The starting design is a 77-residue helical minibinder set against the DUF2344 domain-containing protein of a Synergistaceae bacterium.

Target: MFRIRIIFKKSGWITHLNHMDLPNLFSRAAKRAGLEQEYTQGYSPRPRTSFGPPLAIGVTGENEPAEFWFANWDENSQNKWNDNLPEGIKILRSAEVEGPVLSQSCNAAVYEIQKTDKELPELALNVLEEMIEKEAILYQSSFQSGLIILTIGRVERCSAGKMVRTLQENEFCSGWSDLRIVRRIVGSWDSKTNSVLSVI

Starting design: MSEEEEEEIRRRFQSETNSAIMEAHNLFADGKITKEESNKKRKEGLKEVVEKYKKYASVFEKIGYPKEQFAQLLRKL

Co-folded model of the target and the binder:
């Protein structure tokens, strides 16, 4: 039995696919690629999977984590799996892993936020910082030429939707329609390097 | 229109968009259609969902449902 952790990208039109459908999407592609998954126990067994914190609809995920358990795995498996995934979903890296469950390593994330048609003012960062400090943990923030980058801990407490509502309520955008949001990485915060470490 | 009704429209759009994507993918994954046929089926299905729901564009703008995400979906079709 191989416990495989992946890092994948979700971009383009596939960002409209609900995060909750990703386990089925990946698992059916894996089966077509000749990968045999371990199933859960119980009345309605399902392929065993684990995913990072939910990725809001419309947010690009650049380095999203997931785990799968296979009876078979070799050096060609990632490419075969990718060949059966739809446009916009791509496995970037894979590794056999041991140790604690994925969720224990998924406590922080880096988000990138900008407007699509003009620059956000620096004041927009200030309102996001205040919201994040109330709801979660703000490790780092930066602003450069309308681009906001946020490093957030207890990431499950601060969704992209909440960020959008905060900006909208403070009149920095009309809503999701004005914004481009990217989740750059999900992983664990490392205070020694002041960075979010990849789960692989 | 009430906030509950607007949310229901959003949920239906999301559900139908998901169904269009997953139906095409599952047929391909089950070996029933080719990858090219799956891509075509997905595009046709998404186009149908967009056409069905474009009369609600003002609802999406009001409730903050992402106009850019909606436009992105259209540009990919």
């Amino acid at each position: 039995m191989f416990r495989i952790r992946i890092i994948f990208k979700k971009s383009g039109w596939i960002t409209h696919l609900n995060h909750m459908d990703l386990p089925n999407l990946f698992s059916r592609a894996a089966k077509r690629a000749g990968l045999e998954q371990e199933y859960t126990q119980g009345y309605s067994p399902r392929p065993r999977t684990s995913f990072g914190p939910p990725l809001a609809i419309g947010v690009t995920g650049e380095n999203e984590p997931a785990e799968f358990w296979f009876a078979n795995w070799d050096e060609n498996s990632q490419n075969k799996w990718n060949d059966n995934l739809p446009e916009g979903i791509k496995i970037l890296r894979s590794a056999e892993v041991e140790g604690p469950v994925l969720s224990q390593s998924c406590n922080a994330a880096v988000y990138e936020i900008q407007k699509t048609d003009k620059e956000l003012p620096e004041l927009a960062l200030n309102v996001l910082e205040e919201m994040i400090e109330k709801e979660a943990i703000l490790y780092q923030s930066s602003f450069q030429s309308g681009l906001i980058i946020l490093t957030i801990g207890r990431v499950e407490r601060c969704s992209a939707g909440k960020m959008v509502r905060t900006l909208q309520e403070n009149e920095f955008c009309s809503g999701w329609s004005d914004l481009r949001i990217v989740r750059r990485i999900v992983g664990s915060w490392d205070s020694k390097t002041n960075s979010v470490l990849s789960v692989i | 229109m009430s906030e509950e009704e607007e949310e229901e429209i959003r949920r239906r759009f999301q559900s139908e968009t998901n169904s269009a994507i997953m139906e095409a993918h599952n047929l391909f994954a089950d070996g029933k259609i080719t990858k090219e046929e799956s891509n075509k089926k997905r595009k046709e299905g998404l186009k149908e969902v967009v056409e069905k729901y474009k009369k609600y564009a003002s609802v999406f703008e009001k409730i903050g449902y992402p106009k850019e995400q909606f436009a992105q979906l259209l540009r990919k079709l």

Every structure here is computed, and every statement about binding rests on a prediction, not a measurement. The binder's first helix lies across the target from Trp13, Leu17 and Ile57 to Leu25, Arg28 and Arg32. Its second helix reaches target Trp13 and Asp83, while its fourth helix and the preceding loop meet target His16, Gly58, Trp176 and Ser177. Each trial modifies the parent, meaning the best design so far.

Trial 1 combines L46Y and K62R. Binder Leu46, in helix 2, grazes target Trp13, and binder Lys62, in helix 3, grazes target Gln168. For this variant, the predicted binding affinity declines sharply. Tyr46 only brushes target His16, Arg62 stays marginal, and binder Gln69 gains a hydrogen bond to that histidine. These contacts do not explain the loss.

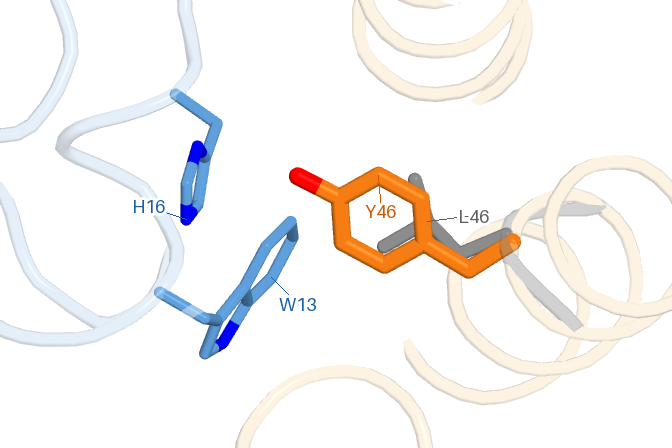
L46Y near target Trp13 and His16, with the old side chain gray, the new one orange and target residues blue. Dashes in these pictures mark polar contacts in a single prediction; the discussion ignores those that don't recur across predictions.

Trial 2 pairs F28Y with Y65D. Binder Phe28 rests against target Arg32 and Asn84, its backbone hydrogen-bonding to the arginine; the binder's loop residue Tyr65 skims target His16, Ile57 and Trp176. Applied to the parent, the pair is predicted to disfavor binding strongly. Tyr28 keeps the old contacts and adds a hydrogen bond to the target Asp83 backbone, whereas Asp65 only skims Trp176. Trading the loop's ring for a charge is the likelier cause, though it is not isolated.

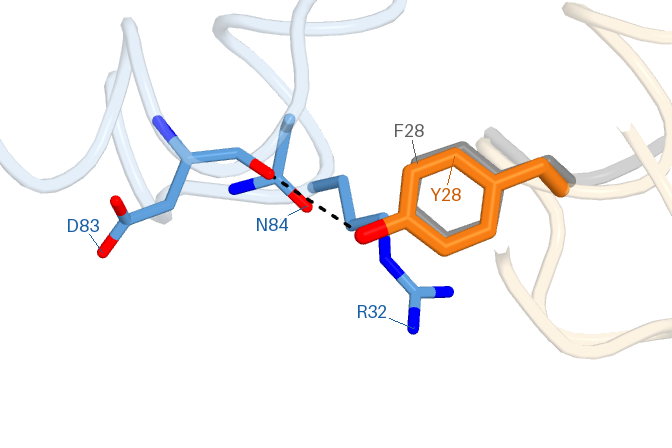
F28Y with target Arg32, Asp83 and Asn84.

Trial 3 introduces N18D and H25F in helix 1. Binder Asn18 contacts target Leu17 and hydrogen-bonds to target Asp21 and the target Asn18 backbone. Binder His25 touches target Leu25 and hydrogen-bonds to its backbone. For this pair, the model expects binding to rise, and both are carried forward. Phe25 gives up the hydrogen bond but spreads over target Leu25, Arg28, Ala29 and Pro86. Asp18 keeps its backbone bond while placing a like charge near target Asp21. The broader nonpolar contact plausibly outweighs that repulsion.

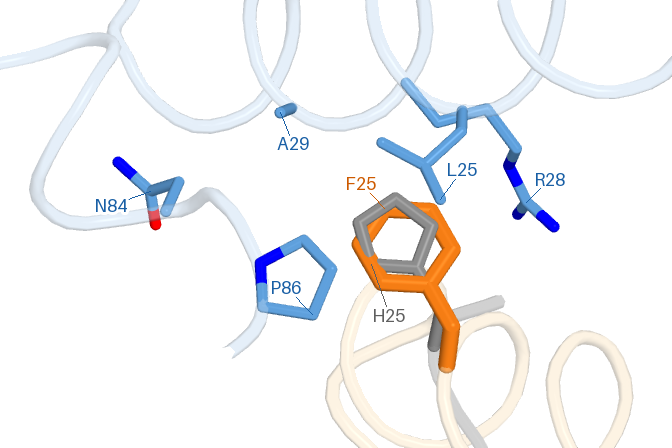
H25F among target Leu25, Arg28, Ala29, Asn84 and Pro86.

Trial 4 makes F28E, D30W, N39H and R42Y. Besides the Phe28 contacts, the parent has salt bridges from binder Asp30 to target Arg28 and from binder Arg42 to target Glu87. Arg42 also leans on target Trp13, while binder Asn39 has no stable partner. The predicted affinity declines steeply, and the variant cannot be placed reliably. Removing the ring and both charge pairs together may be responsible.

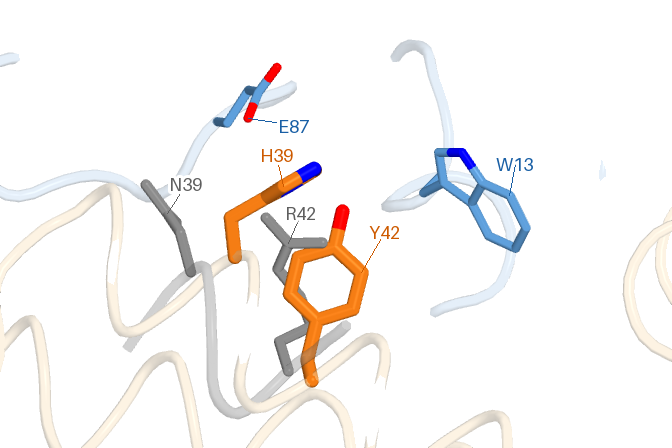
R42Y and N39H with target Trp13 and Glu87.

Trial 5 tests L77E at the binder's C-terminus, where leucine has no persistent target contact. Applied to the parent, it is predicted to be binding-neutral and is not adopted. Glu77 also stays clear of the target, which probably explains the tolerance.

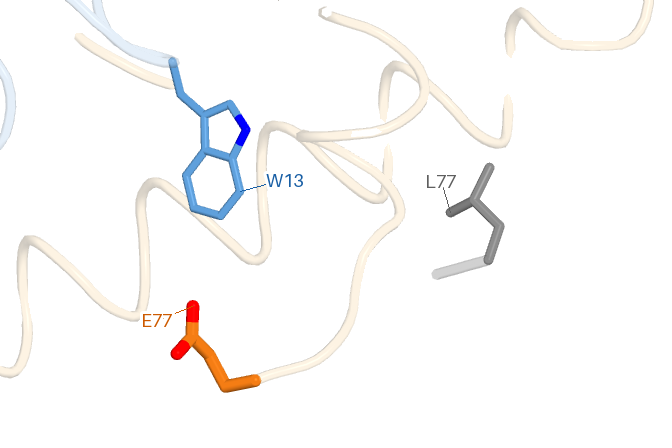
L77E and target Trp13, with the old binder superimposed on the new pose.

Trial 6 combines F25I, K35M, R42L and Y65Q. Binder Phe25 covers the patch around target Leu25, and binder Lys35 hydrogen-bonds to the backbone of target Asp83 and Leu85. Binder Arg42 meets target Trp13 and Glu87, and binder Tyr65 lies against target His16. The model expects binding to fall substantially. The pose shifts: Ile25 reaches only target Leu25 and Pro86, Met35 exchanges hydrogen bonds for nonpolar contact, Leu42 lacks the salt bridge, and Gln65 leaves target His16. Binder Ile21 also loses target Trp13. Any of these losses could contribute.

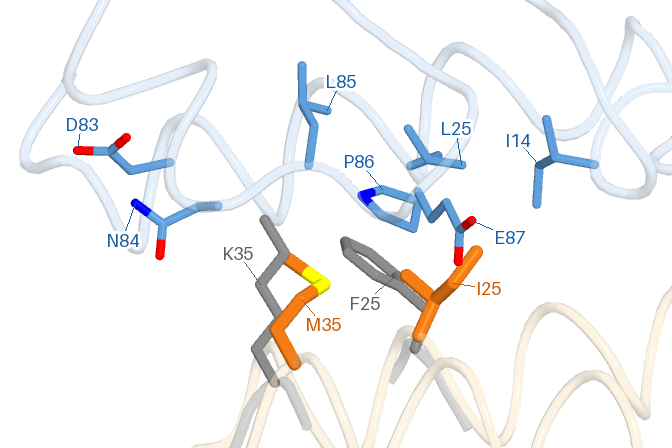
F25I and K35M with target Ile14, Leu25 and the Asp83 to Glu87 segment.

Trial 7 makes Q14W, I21K, G64V and P66L. Binder Gln14 contacts target Ile57, and binder Ile21 nestles against target Trp13 and Leu17. In the binder's loop, Gly64 grazes target Trp176 and Ser177, and Pro66 has no consistent contact in this parent. For this variant, the predicted affinity declines greatly, and no dependable pose emerges. Lysine on a hydrophobic patch is one plausible cause; replacing glycine and proline may also distort the loop.

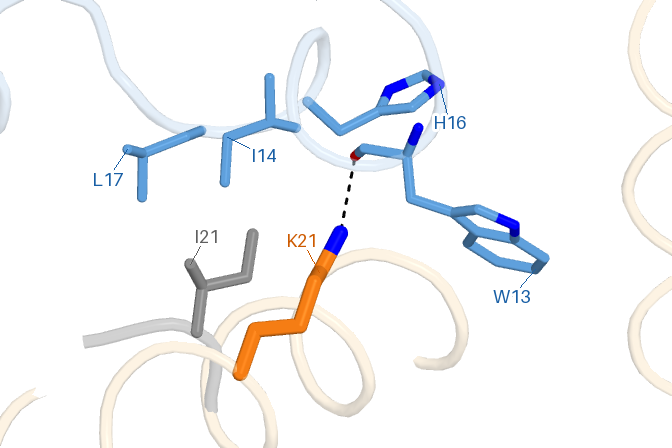
I21K with target Trp13, Ile14, His16 and Leu17.

Trial 8 applies I21V alone to the binder isoleucine that meets target Trp13 and Leu17. The substitution is predicted to disfavor binding. Val21 keeps both partners, but with one carbon fewer it probably fills the space less completely.

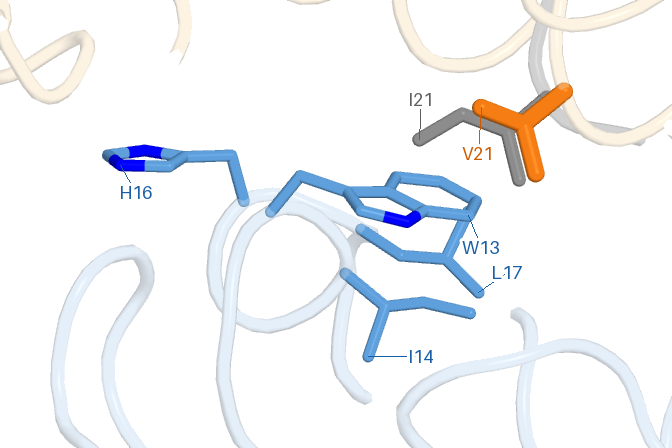
I21V with target Trp13, Ile14, His16 and Leu17.

Trial 9 pairs Q14N with F28E, changing the binder residues that lie on target Ile57 and on target Arg32 and Asn84, respectively. For this pair, the model expects binding to fall. Asn14 still contacts Ile57, but Glu28 hardly reaches Arg32, losing the backbone hydrogen bond and the Asn84 contact. An opposite charge seems a poor replacement for a ring beside this arginine.

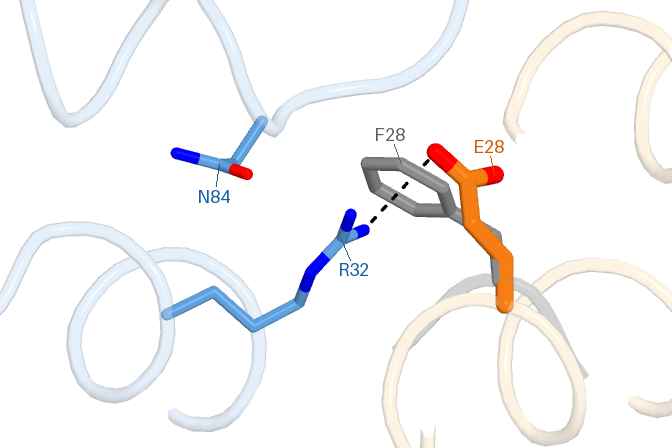
F28E with target Arg32 and Asn84.

Trial 10 introduces E3K, T17V, E61R and F70L. Binder Glu3 and Phe70 have no stable target contacts, binder Thr17 brushes target His16, and binder Glu61 brushes target Trp176 and Ser177. The predicted affinity improves, and all four enter the parent. Val17 and Leu70 now press against target His16, whose backbone gains a hydrogen bond from binder Gln14. The Arg61 backbone bonds to target Gln168, while Lys3 stays out of contact. Closer enclosure of the histidine is a likely reason, although no single substitution can be credited.

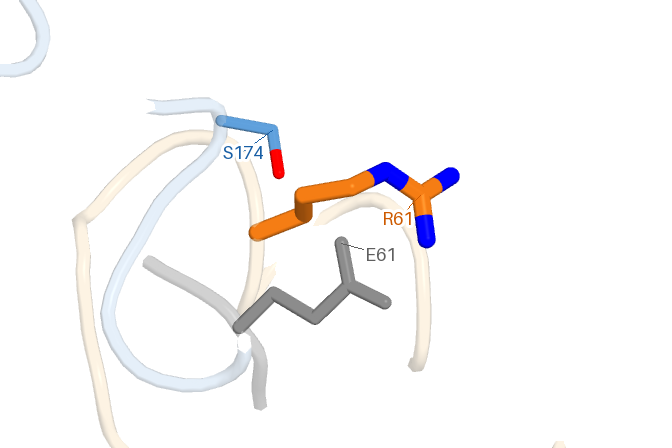
E61R and target Ser174, with the old binder superimposed on the new pose.

Trial 11 tests K62L, where the binder's lysine only grazes target Gln168. Applied to the parent, it is predicted to disfavor binding. Leu62 makes no lasting contact, and binder Leu70 loses target His16. The effect may be indirect, since the lysine's own contact explains little.

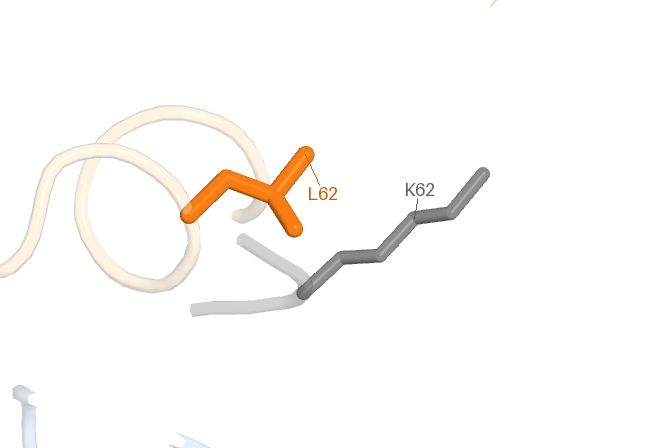
K62L, with the old binder superimposed on the new pose and no target residue near enough to draw.

Trial 12 combines I21V, K62T, G64Y and P66W. Binder Ile21 and Lys62 sit as before, while the binder's Gly64 backbone now hydrogen-bonds to target Trp176 and its Pro66 fits against target His16, Ile57 and Trp176. The model expects binding to fall. Val21 keeps its partners, but Thr62 and Trp66 are out of contact, Tyr64 only skims target Ser174, and binder Leu70 leaves target His16. New contacts from binder Tyr65 and Leu73 do not compensate. The loop may fit bulky rings poorly, but I21V is already unfavorable alone.

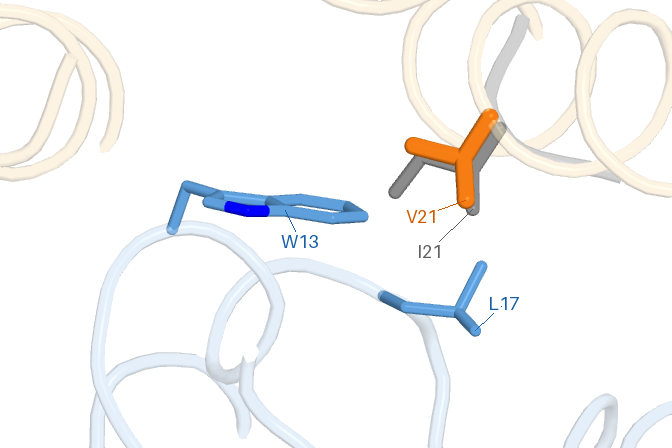
I21V with target Trp13 and Leu17.

Trial 13 isolates R42L, at the binder arginine that touches target Trp13 and pairs with target Glu87. The predicted affinity holds steady, and the parent is unchanged. Leu42 keeps Trp13, which binder Leu46 and Leu70 now also contact, and binder Ile21 gains target Ile14. This nonpolar contact may offset the lost salt bridge, and the result suggests that R42L was not the main problem in trial 6.

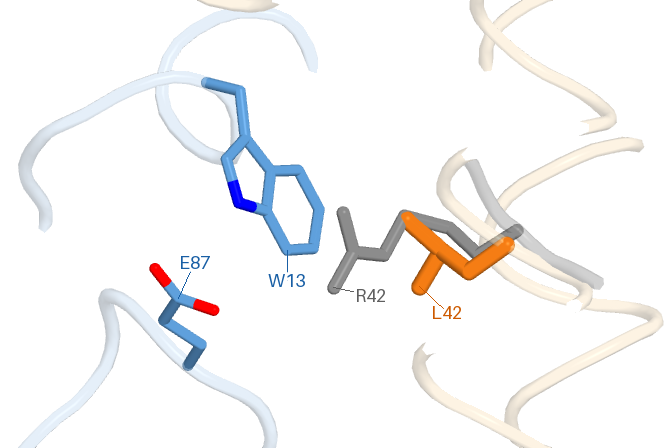
R42L with target Trp13 and Glu87.

Trial 14 tests I63S in helix 3, where the binder's isoleucine has no persistent target partner. It is predicted to be binding-neutral and is not retained. Ser63 has no partner either, consistent with a position that contributes little to the interface.

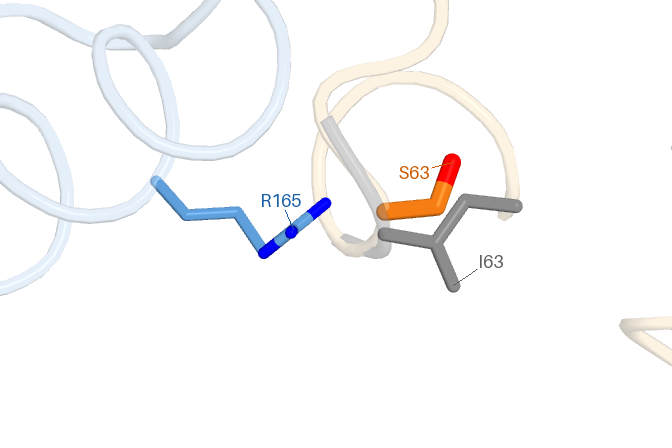
I63S with target Arg165.

Trial 15 makes A29R, L46F, Q69I and L73M. Binder Ala29 sits against target Arg28, and binder Gln69 touches and hydrogen-bonds to target His16. Binder Leu46 and Leu73 graze target Trp13, the latter also Gly12 and His16. For this set, the model expects binding to fall sharply, and it finds no reliable placement. Arg29 would bring bulk and a like charge to target Arg28, and Ile69 cannot form the side-chain hydrogen bond; either could matter.

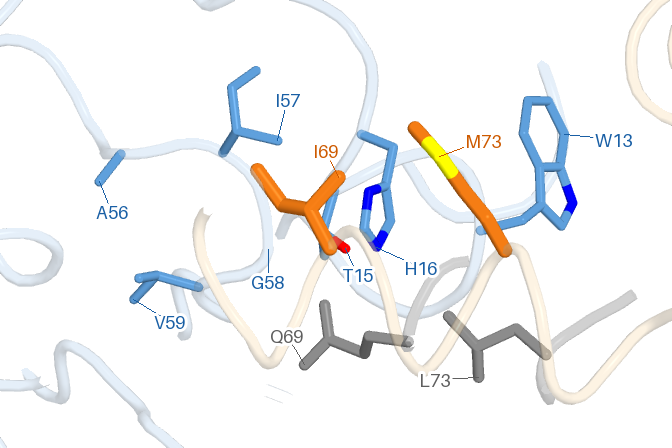
Q69I and L73M, superimposed on the earlier design's pose, with target Trp13, Thr15, His16 and Ala56 to Val59.

Trial 16 tests K67Y in helix 4, where the binder's lysine no longer contacts the target consistently. For the K67Y variant, the predicted affinity improves, and it becomes the parent. Tyr67 has no stable target contact either, so the interface does not explain the gain. An effect on the binder's own structure is possible.

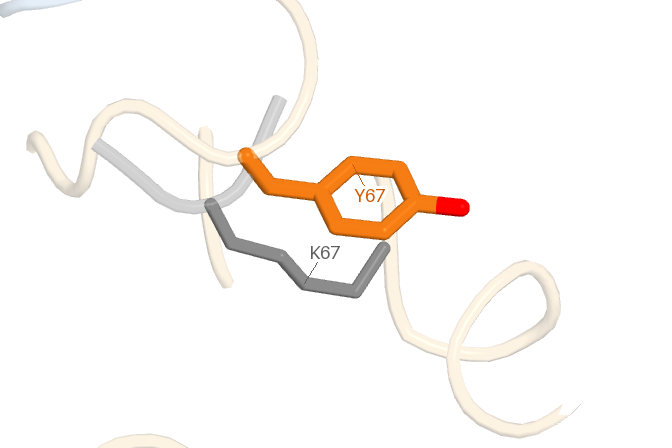
K67Y, with no target residue near enough to draw.

Trial 17 combines I21L, K35G, R61Q and L73M. Binder Ile21 meets target Trp13 and Leu17, and binder Lys35 bonds to the target backbone at Asp83 and Leu85. Binder Arg61 skims target Gln168 and Ser174, and binder Leu73 skims target Gly12, Trp13 and His16. Applied to the parent, the set is predicted to disfavor binding. Leu21 keeps its partners, while Gln61 gains hydrogen bonds and Met73 closer contact with its neighbors on the target. However, Gly35 touches nothing, and binder Gln14 and Arg42 lose their bonds to target His16 and Glu87. Losing the lysine, with a glycine that may loosen helix 2, could outweigh the gains.

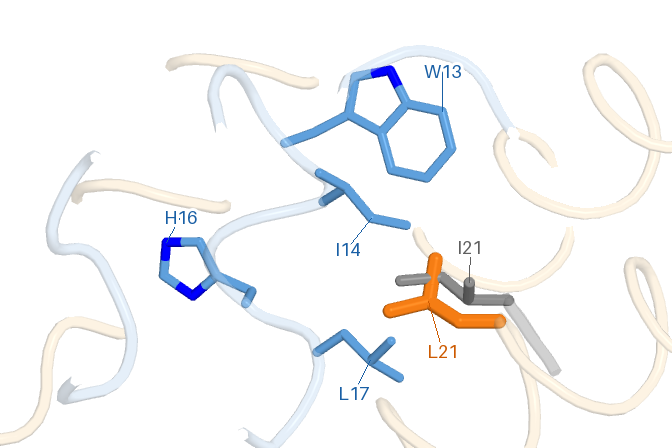
I21L with target Trp13, Ile14, His16 and Leu17.

Trial 18 pairs V17S with F28K. Binder Val17 lies against target His16, and binder Phe28 against target Arg32 and Asn84. The model expects binding to fall. Ser17 loses the histidine, and Lys28 only brushes target Asp83 and Asn84. The hydrogen bonds from binder Gln14 and Lys35 also disappear. Both polar replacements probably remove packing that supports neighboring interactions.

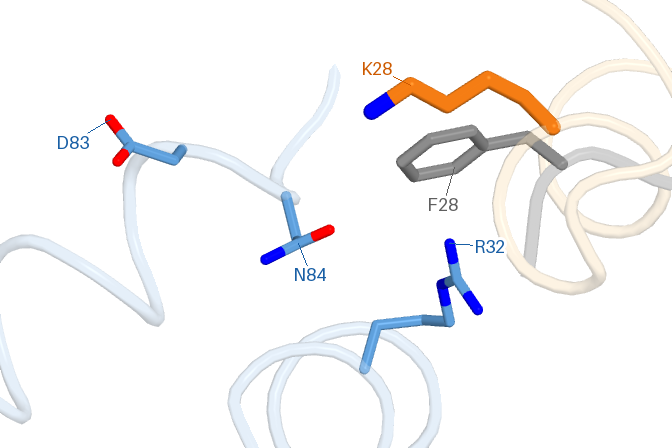
F28K with target Arg32, Asp83 and Asn84.

The best design overall is the trial 16 variant, carrying E3K, T17V, N18D, H25F, E61R, K67Y and F70L. It is predicted to bind much more strongly than the starting design, with a confidently modelled interface.

Final design: MSKEEEEEIRRRFQSEVDSAIMEAFNLFADGKITKEESNKKRKEGLKEVVEKYKKYASVFRKIGYPYEQLAQLLRKL

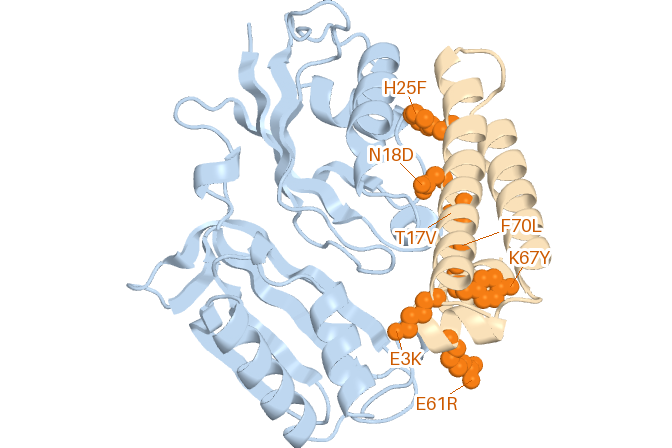
The final complex, with the target pale blue, the binder pale orange and side chains that differ from the start as orange spheres.

The predictions favor a binder whose first helix presents well-fitted nonpolar side chains: Ile21 against target Trp13 and Leu17, Met22 against target Leu17 and Leu25, Phe25 across target Leu25, Ala29 and Pro86, and Phe28 beside target Arg32 and Asn84. They also favor surrounding target His16 with binder Val17, Pro66 and Leu70, supported by hydrogen bonds from binder Gln14 and Gln69. Polar groups fit where they have defined partners, as binder Asn26 and Asp30 do at target Arg28 and binder Lys35 does at the target Asp83 and Leu85 backbone. Binder position 42 accepts arginine or leucine against target Trp13, and positions 63 and 77 tolerate the polar residues tried. Lys62 and Tyr67 are favored in the binder for reasons the contacts leave open.

Among single substitutions, the predictions argue against shortening binder Ile21 or replacing binder Lys62 with leucine. Less certainly, because the evidence comes from combined substitutions, they argue against charges at binder positions 21 and 28, a bulky cation facing target Arg28, smaller side chains at binder positions 25, 35 and 65, and large replacements for the binder's loop residues Gly64 and Pro66.